Mutating a minibinder against an AAA+ ATPase domain

The target was an AAA+ ATPase domain-containing protein from the TACK group of archaea: MGRRVLIVGDVGSGKTKLTARLLEEAVDLGYADEITVIDMAPETINAEGVKIGGLLSEATDSVNLVRYWRPAEVKAPRTTAKTPEQLLEYVQFNKRVIEPLLDRFLREPTPILIINDLSIYLQAGNPRKVVLVMEKCWTFIANCYKGRRLSEDLGTGVSRVEREATEFVERLVDVVIRL

The starting design was a 73-residue minibinder: MTEEEIYLVVLKAVKEQGKGKIISYAKLIALASRLFYGAGLADKGLTKEESEQQIEKIVAKALKKHILSPPNS

The predicted pose of the binder on its target:
Amino acid sequence: MGRRVLIVGDVGSGKTKLTARLLEEAVDLGYADEITVIDMAPETINAEGVKIGGLLSEATDSVNLVRYWRPAEVKAPRTTAKTPEQLLEYVQFNKRVIEPLLDRFLREPTPILIINDLSIYLQAGNPRKVVLVMEKCWTFIANCYKGRRLSEDLGTGVSRVEREATEFVERLVDVVIRL
Amino acid sequence: MTEEEIYLVVLKAVKEQGKGKIISYAKLIALASRLFYGAGLADKGLTKEESEQQIEKIVAKALKKHILSPPNS
């Protein structure tokens, strides 16, 4: 059995880039047929010279060699919501479009699961669903936002929920890679 | 020092940090970078960007090797 790994860091720390390099290394080792990627990231937003979000497919072509799933649309709640009510609607929208992909993985698991931007789901999703997918694979790799640059939530408490869920996942993994 | 030897040193560091669960990516990059430049590998006509990419690849290779190995129970 491989390891359960969580990569944590602030916006711009290179979480997606490291995840891409780990995917590429796994493919180079011959594991392409044993990998699922769930890409939970919103489209890249360029805010004041800093890229926020970003699909794993934008960081590596190796997503084309593996089973790659992403929702048709993912909101970026803290950067695009104009009201607290809209922010809450956006995190619920993300949960609704992401959770079916987690459920699909539970039905059709692969030995290796790689998740880009798990924090998007953890803003409103069920952390126990993450436990279930970890139990279905030998190697689990996910990245999560943990930092200050994208923490404003218009007073909704979403950032606290995200942090607490991330820390819950940190307690369950074997390795935390801090960027 | 060869790139393979640098990889093995970095892999040992990954294993040592992994005993405590938390791995600092910055420390691994710093280690690989010191060994890479100290071995003169950048003097083979690499740009700064190319050297950084090779250093990142060495670290990613070591991390992936550790991640795919069975954890101690």

The site combined a target strand, V175 to R178, with a helix running from K17 to L29 and a patch around R3. The binder paired its own short strand with the target's, laid its third helix against the target helix, and trailed its tail past the target's N-terminus. Every structure and binding outcome here was computed rather than measured. Each variant was built on the best design so far, called the template.

The first variant, S24N, changed a binder strand residue that only grazed target R178. Computationally, it bound comparably to the template and was not kept. Asparagine made the same glancing contact, suggesting that either small polar side chain would do.

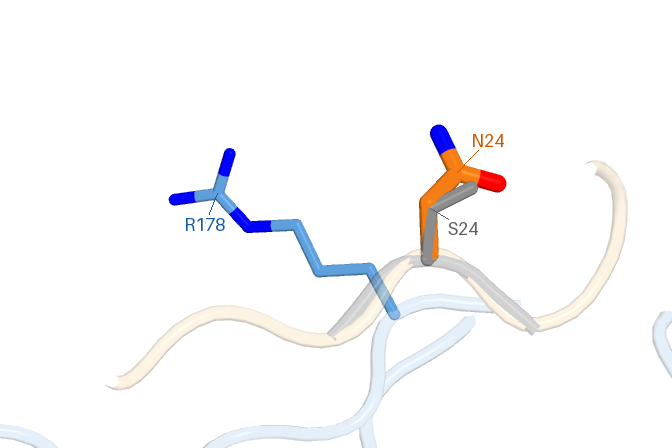
S24N beside target R178, with the old side chain in gray, the new one in orange and target residues in blue. Throughout, dashed lines are the polar contacts of just the one model drawn; the discussion ignores those that don't recur across predictions.

P70L replaced a tail proline that took part in a backbone hydrogen bond with target R3. The variant's affinity was estimated to be lower than the template's. Leucine lay against target Y31 and I112, and the tail found new contacts with target W138 and T139, but binder H66 and I67 loosened their hold on R3. The new arrangement apparently did not make up for the old one.

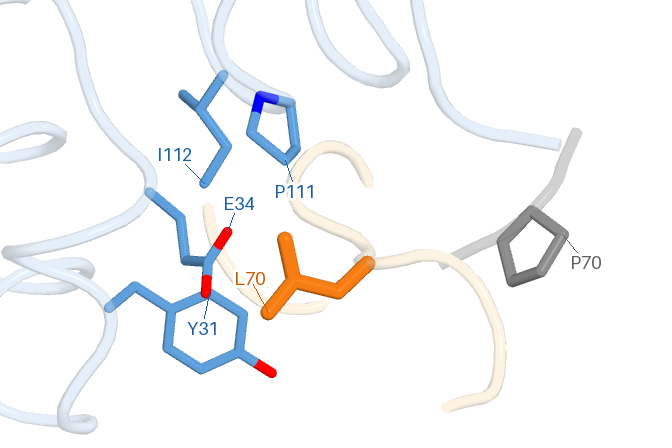
P70L with target Y31, E34, P111 and I112, the old binder overlaid on the new pose.

K57R and L63A came together in the third helix, where K57 brushed target E25 and L63 rested on target L18 and I177. With both made, the binder was predicted to bind far worse. Neither new residue held a steady contact, and binder A60 and K61 lost theirs. Removing the leucine's hydrophobic bulk is a plausible cause, though the mutations were not separated.

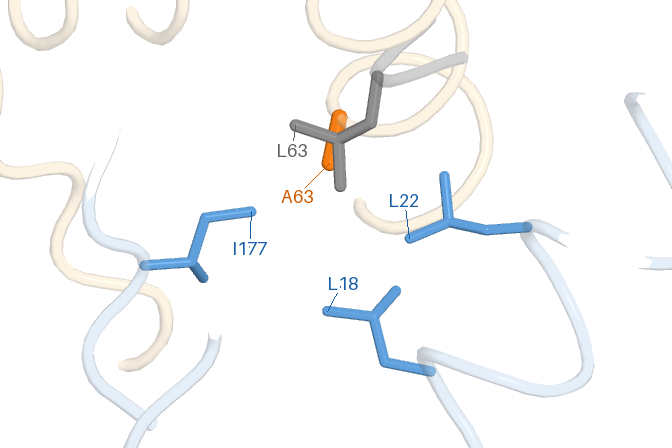
L63A with target L18, L22 and I177.

K21M changed a binder lysine that hydrogen-bonded to the backbone of target E170 and V173 and lay against V173 and D174. In the model, this variant compared unfavorably with the template. Methionine kept the backbone pairing with target V176 and still touched D174, but the other bonds vanished, probably because it has no amino group to offer those backbone oxygens.

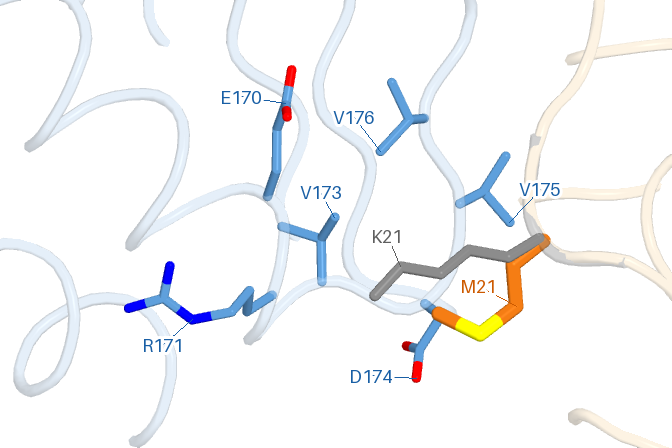
K21M with target E170, R171 and V173 to V176.

K61E reversed the charge of a binder residue lying against target E25. Its estimated affinity fell below the template's. The glutamate still touched E25, so repulsion between the two acids is the likely explanation.

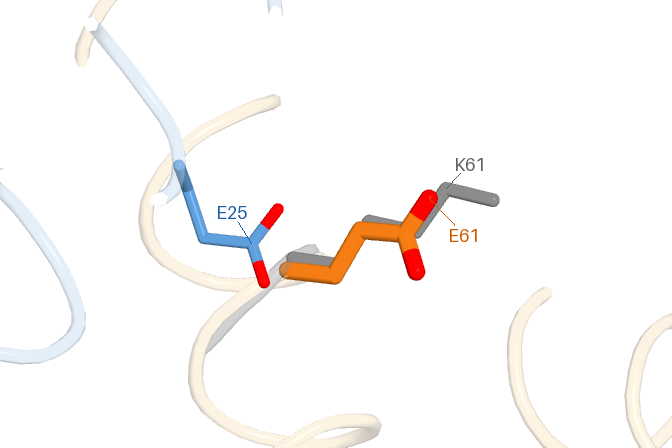
K61E with target E25.

The next variant paired G38A, at a second-helix position with no steady target contact, with P71K, at a tail proline touching target G2 and R3. The pair was expected to improve binding, and this became the template. K71 kept those contacts and added a salt bridge to target D174 and a backbone hydrogen bond with M1, although binder P70 lost its bond to R3. A38 stayed out of contact. The lysine offers the more visible explanation, but alanine could have helped by steadying its helix.

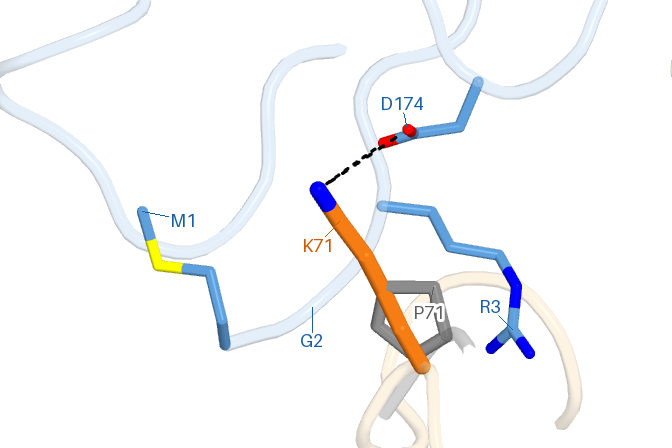
P71K with target M1, G2, R3 and D174.

I23T altered a binder strand residue that sat against target V175 and I177 while its backbone paired with V176 and R178. Computationally, it bound far less favorably than the template. Threonine preserved the pairing and touched I177 but no longer reached V175. A smaller, polar side chain probably covers this hydrophobic surface poorly.

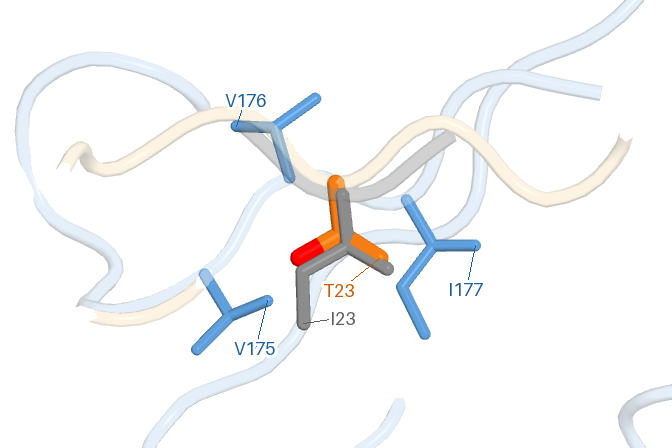
I23T with target V175, V176 and I177.

H66F replaced a third-helix histidine that lay against target R3 and hydrogen-bonded to it. Affinity was estimated to be higher, and F66 joined the template. Phenylalanine gave up a hydrogen bond but kept the backbone one, stayed against R3 and also reached target V175. Covering that valine with a nonpolar ring seems to have been worth the trade.

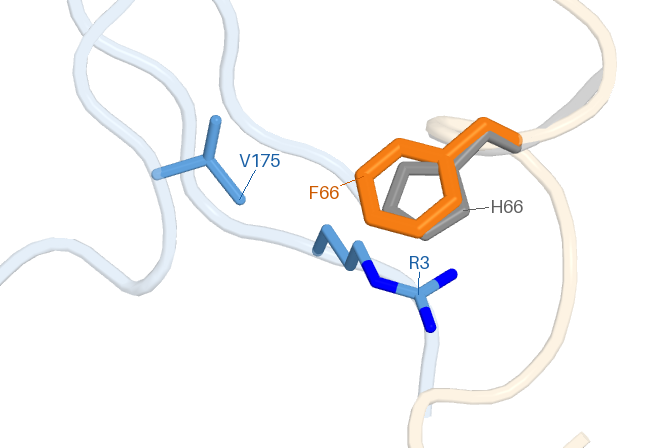
H66F with target R3 and V175.

I23T was then tried on this template, where the isoleucine still touched target V175 and I177. Binding was again predicted to be far worse. The V175 contact disappeared as before, and having F66 near that valine evidently did not compensate.

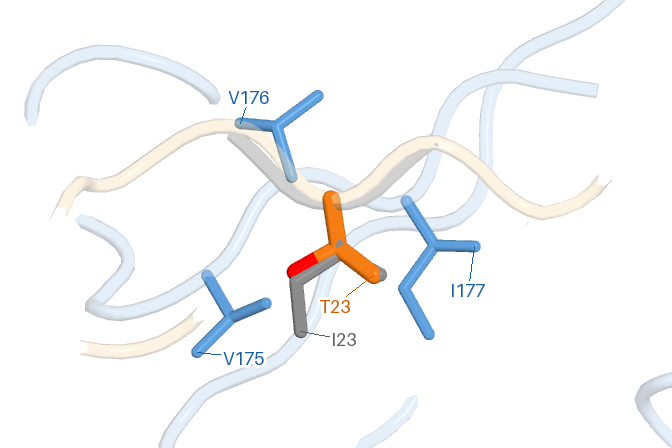
I23T in the F66 background, with target V175, V176 and I177.

Y25R and L63F changed two binder residues that shared target L18, with Y25 also touching target L179 and L63 touching I177. The modelled binding compared unfavorably with the template's. R25 kept L179 and the backbone bond to target R178 but left L18, while F63 retained the leucine's partners. Binder E56 lost its salt bridge to target K17, and binder I67 its backbone bond with R3. This variant alone could not show which mutation was responsible.

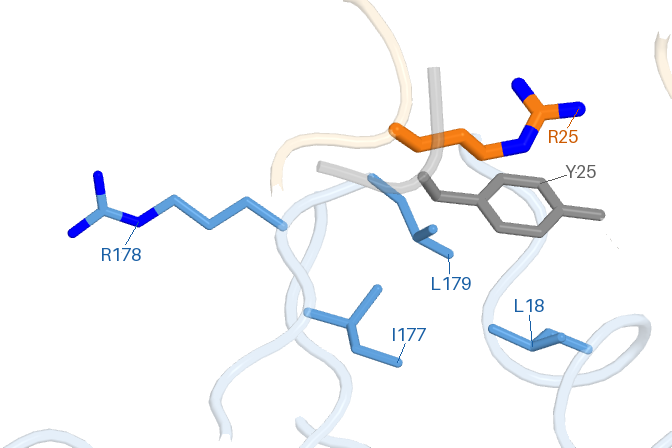
Y25R with target L18, I177, R178 and L179.

I22N put a polar residue in the binder strand, where isoleucine lay against target V176 and R178. Estimated affinity was close to the template's, so the template stood. Asparagine swapped the packing for a hydrogen bond to R178, apparently an even exchange.

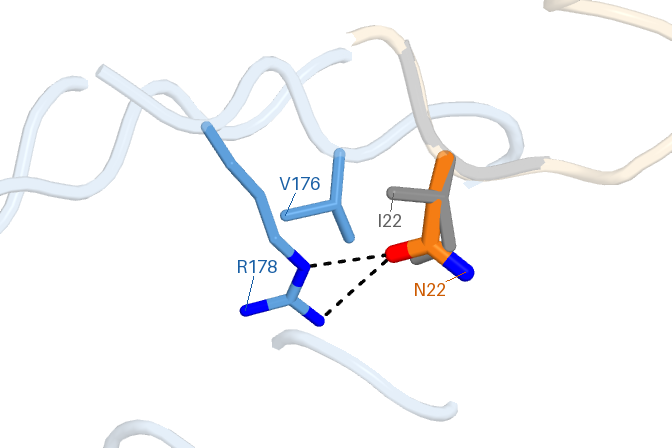
I22N with target V176 and R178.

I23L returned to the position over target V175 and I177, together with L68S, at a binder leucine touching target Y31 and T139. The variant was expected to bind about equally well and was not adopted. L23 preserved the isoleucine's contacts, while S68 only skimmed target G2. Position 23 thus seemed to need hydrophobic bulk more than an exact shape, and L68's packing looked dispensable in this combination.

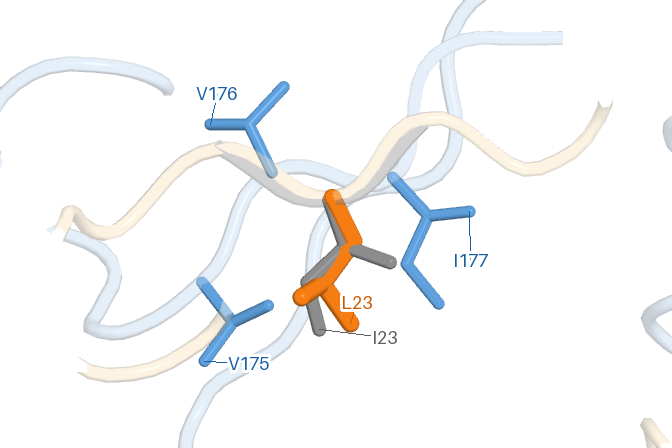
I23L with target V175, V176 and I177.

D43S and Q53E changed binder loop and helix residues that had no steady contact with the target. Computationally, the pair bound comparably to the template, which was retained. S43 remained out of contact, and E53 formed a salt bridge with target R21. Such pairs often add little when water competes for both charges, which may have been the case here.

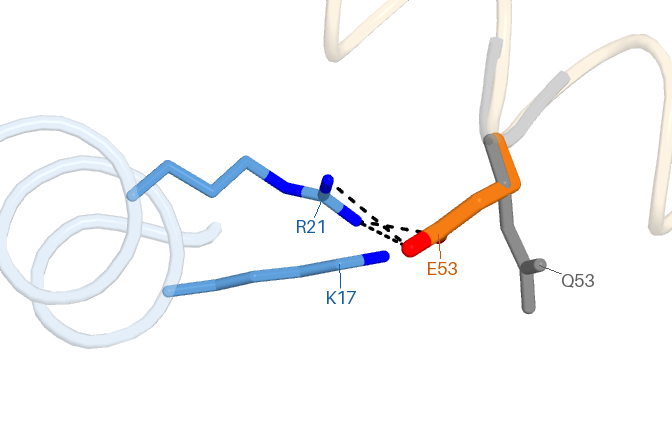
Q53E with target K17 and R21.

Y25R was next made alone, replacing the binder tyrosine that touched target L18 and L179. Its estimated affinity was near the template's, and it was not carried forward. Arginine again left L18 and the E56 salt bridge again broke. Binder L63 also slipped off target L18 and I177, while binder K64 and I67 gained contacts, perhaps in compensation. The earlier double mutant's predicted loss therefore pointed to L63F, alone or combined with R25.

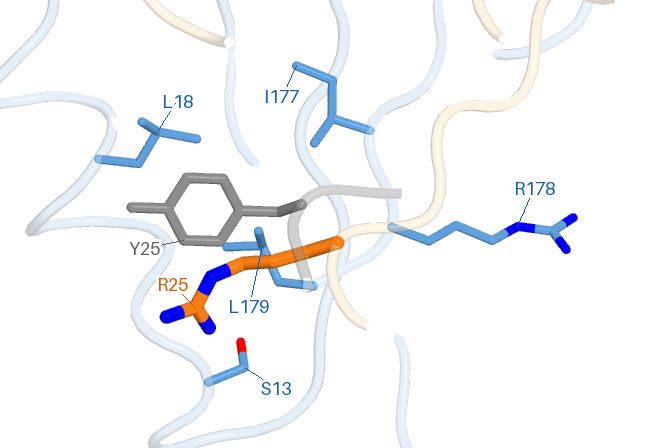
Y25R with target S13, L18, I177, R178 and L179.

K64I replaced a third-helix lysine lying against target E25 and L29. The binder was predicted to bind better, and this became the template. Isoleucine settled against target L22, E25 and A26, while binder L63 shifted from L18 to L22 and binder I67 left L22. The lysine had made no salt bridge with E25, so a nonpolar side chain probably suited this largely hydrophobic spot better.

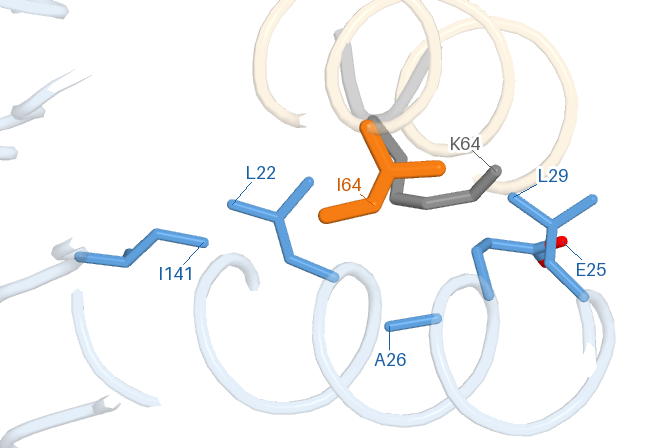
K64I with target L22, E25, A26, L29 and I141.

L8K changed a first-helix residue with no steady target contact, and came with K61R, at the binder lysine touching target E25. In the model, binding was comparable, and the template stayed. K8 made no lasting contact and R61 still lay against E25, consistent with either positive residue being acceptable there.

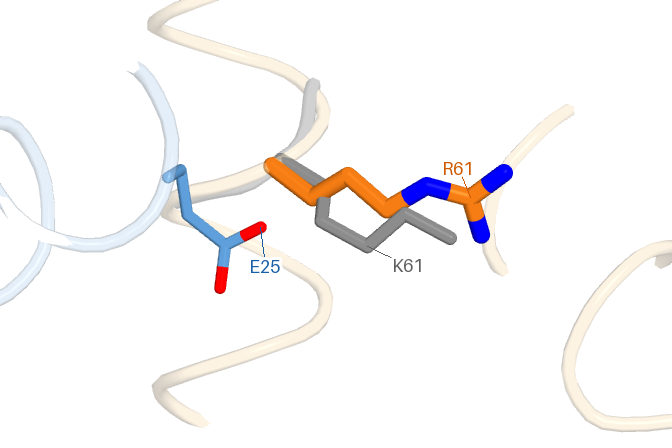
K61R with target E25.

The best design carried G38A, K64I, H66F and P71K. It was predicted to bind far better than the start, with a confidently modelled interface: MTEEEIYLVVLKAVKEQGKGKIISYAKLIALASRLFYAAGLADKGLTKEESEQQIEKIVAKALIKFILSPKNS

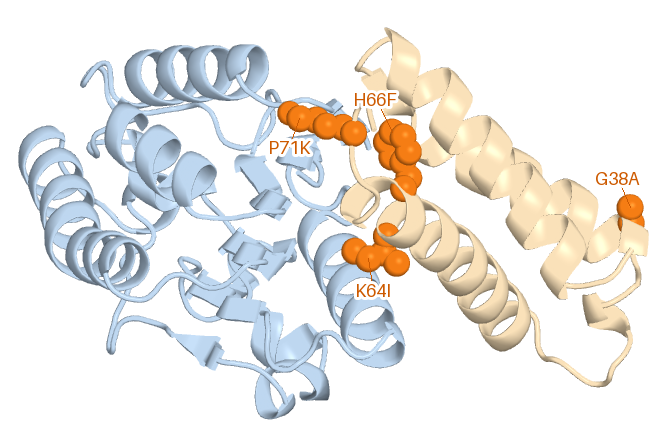
The final complex, with the target in pale blue, the binder in pale orange and side chains that differ from the start as orange spheres.

The predictions favor a binder that pairs its backbone with target V176 and R178 and covers the neighboring hydrophobic surface. That means isoleucine or leucine at binder position 23 over target V175 and I177, phenylalanine at 66 against target R3 and V175, and isoleucine at 64 against target L22 and A26. Leucine looks the safest choice at 63, although that evidence came from double mutants.

Around this core, they favor lysine at binder position 21 for the target's backbone oxygens, lysine or arginine at 61 beside target E25, and probably lysine at 71 near target D174, which was only tested alongside G38A. Binder positions 22, 24, 25 and 68 tolerated the polar replacements tried. The changes the predictions argue against are threonine at 23, a residue that cannot donate side-chain hydrogen bonds at 21, an acid at 61, and leucine in place of the proline at 70.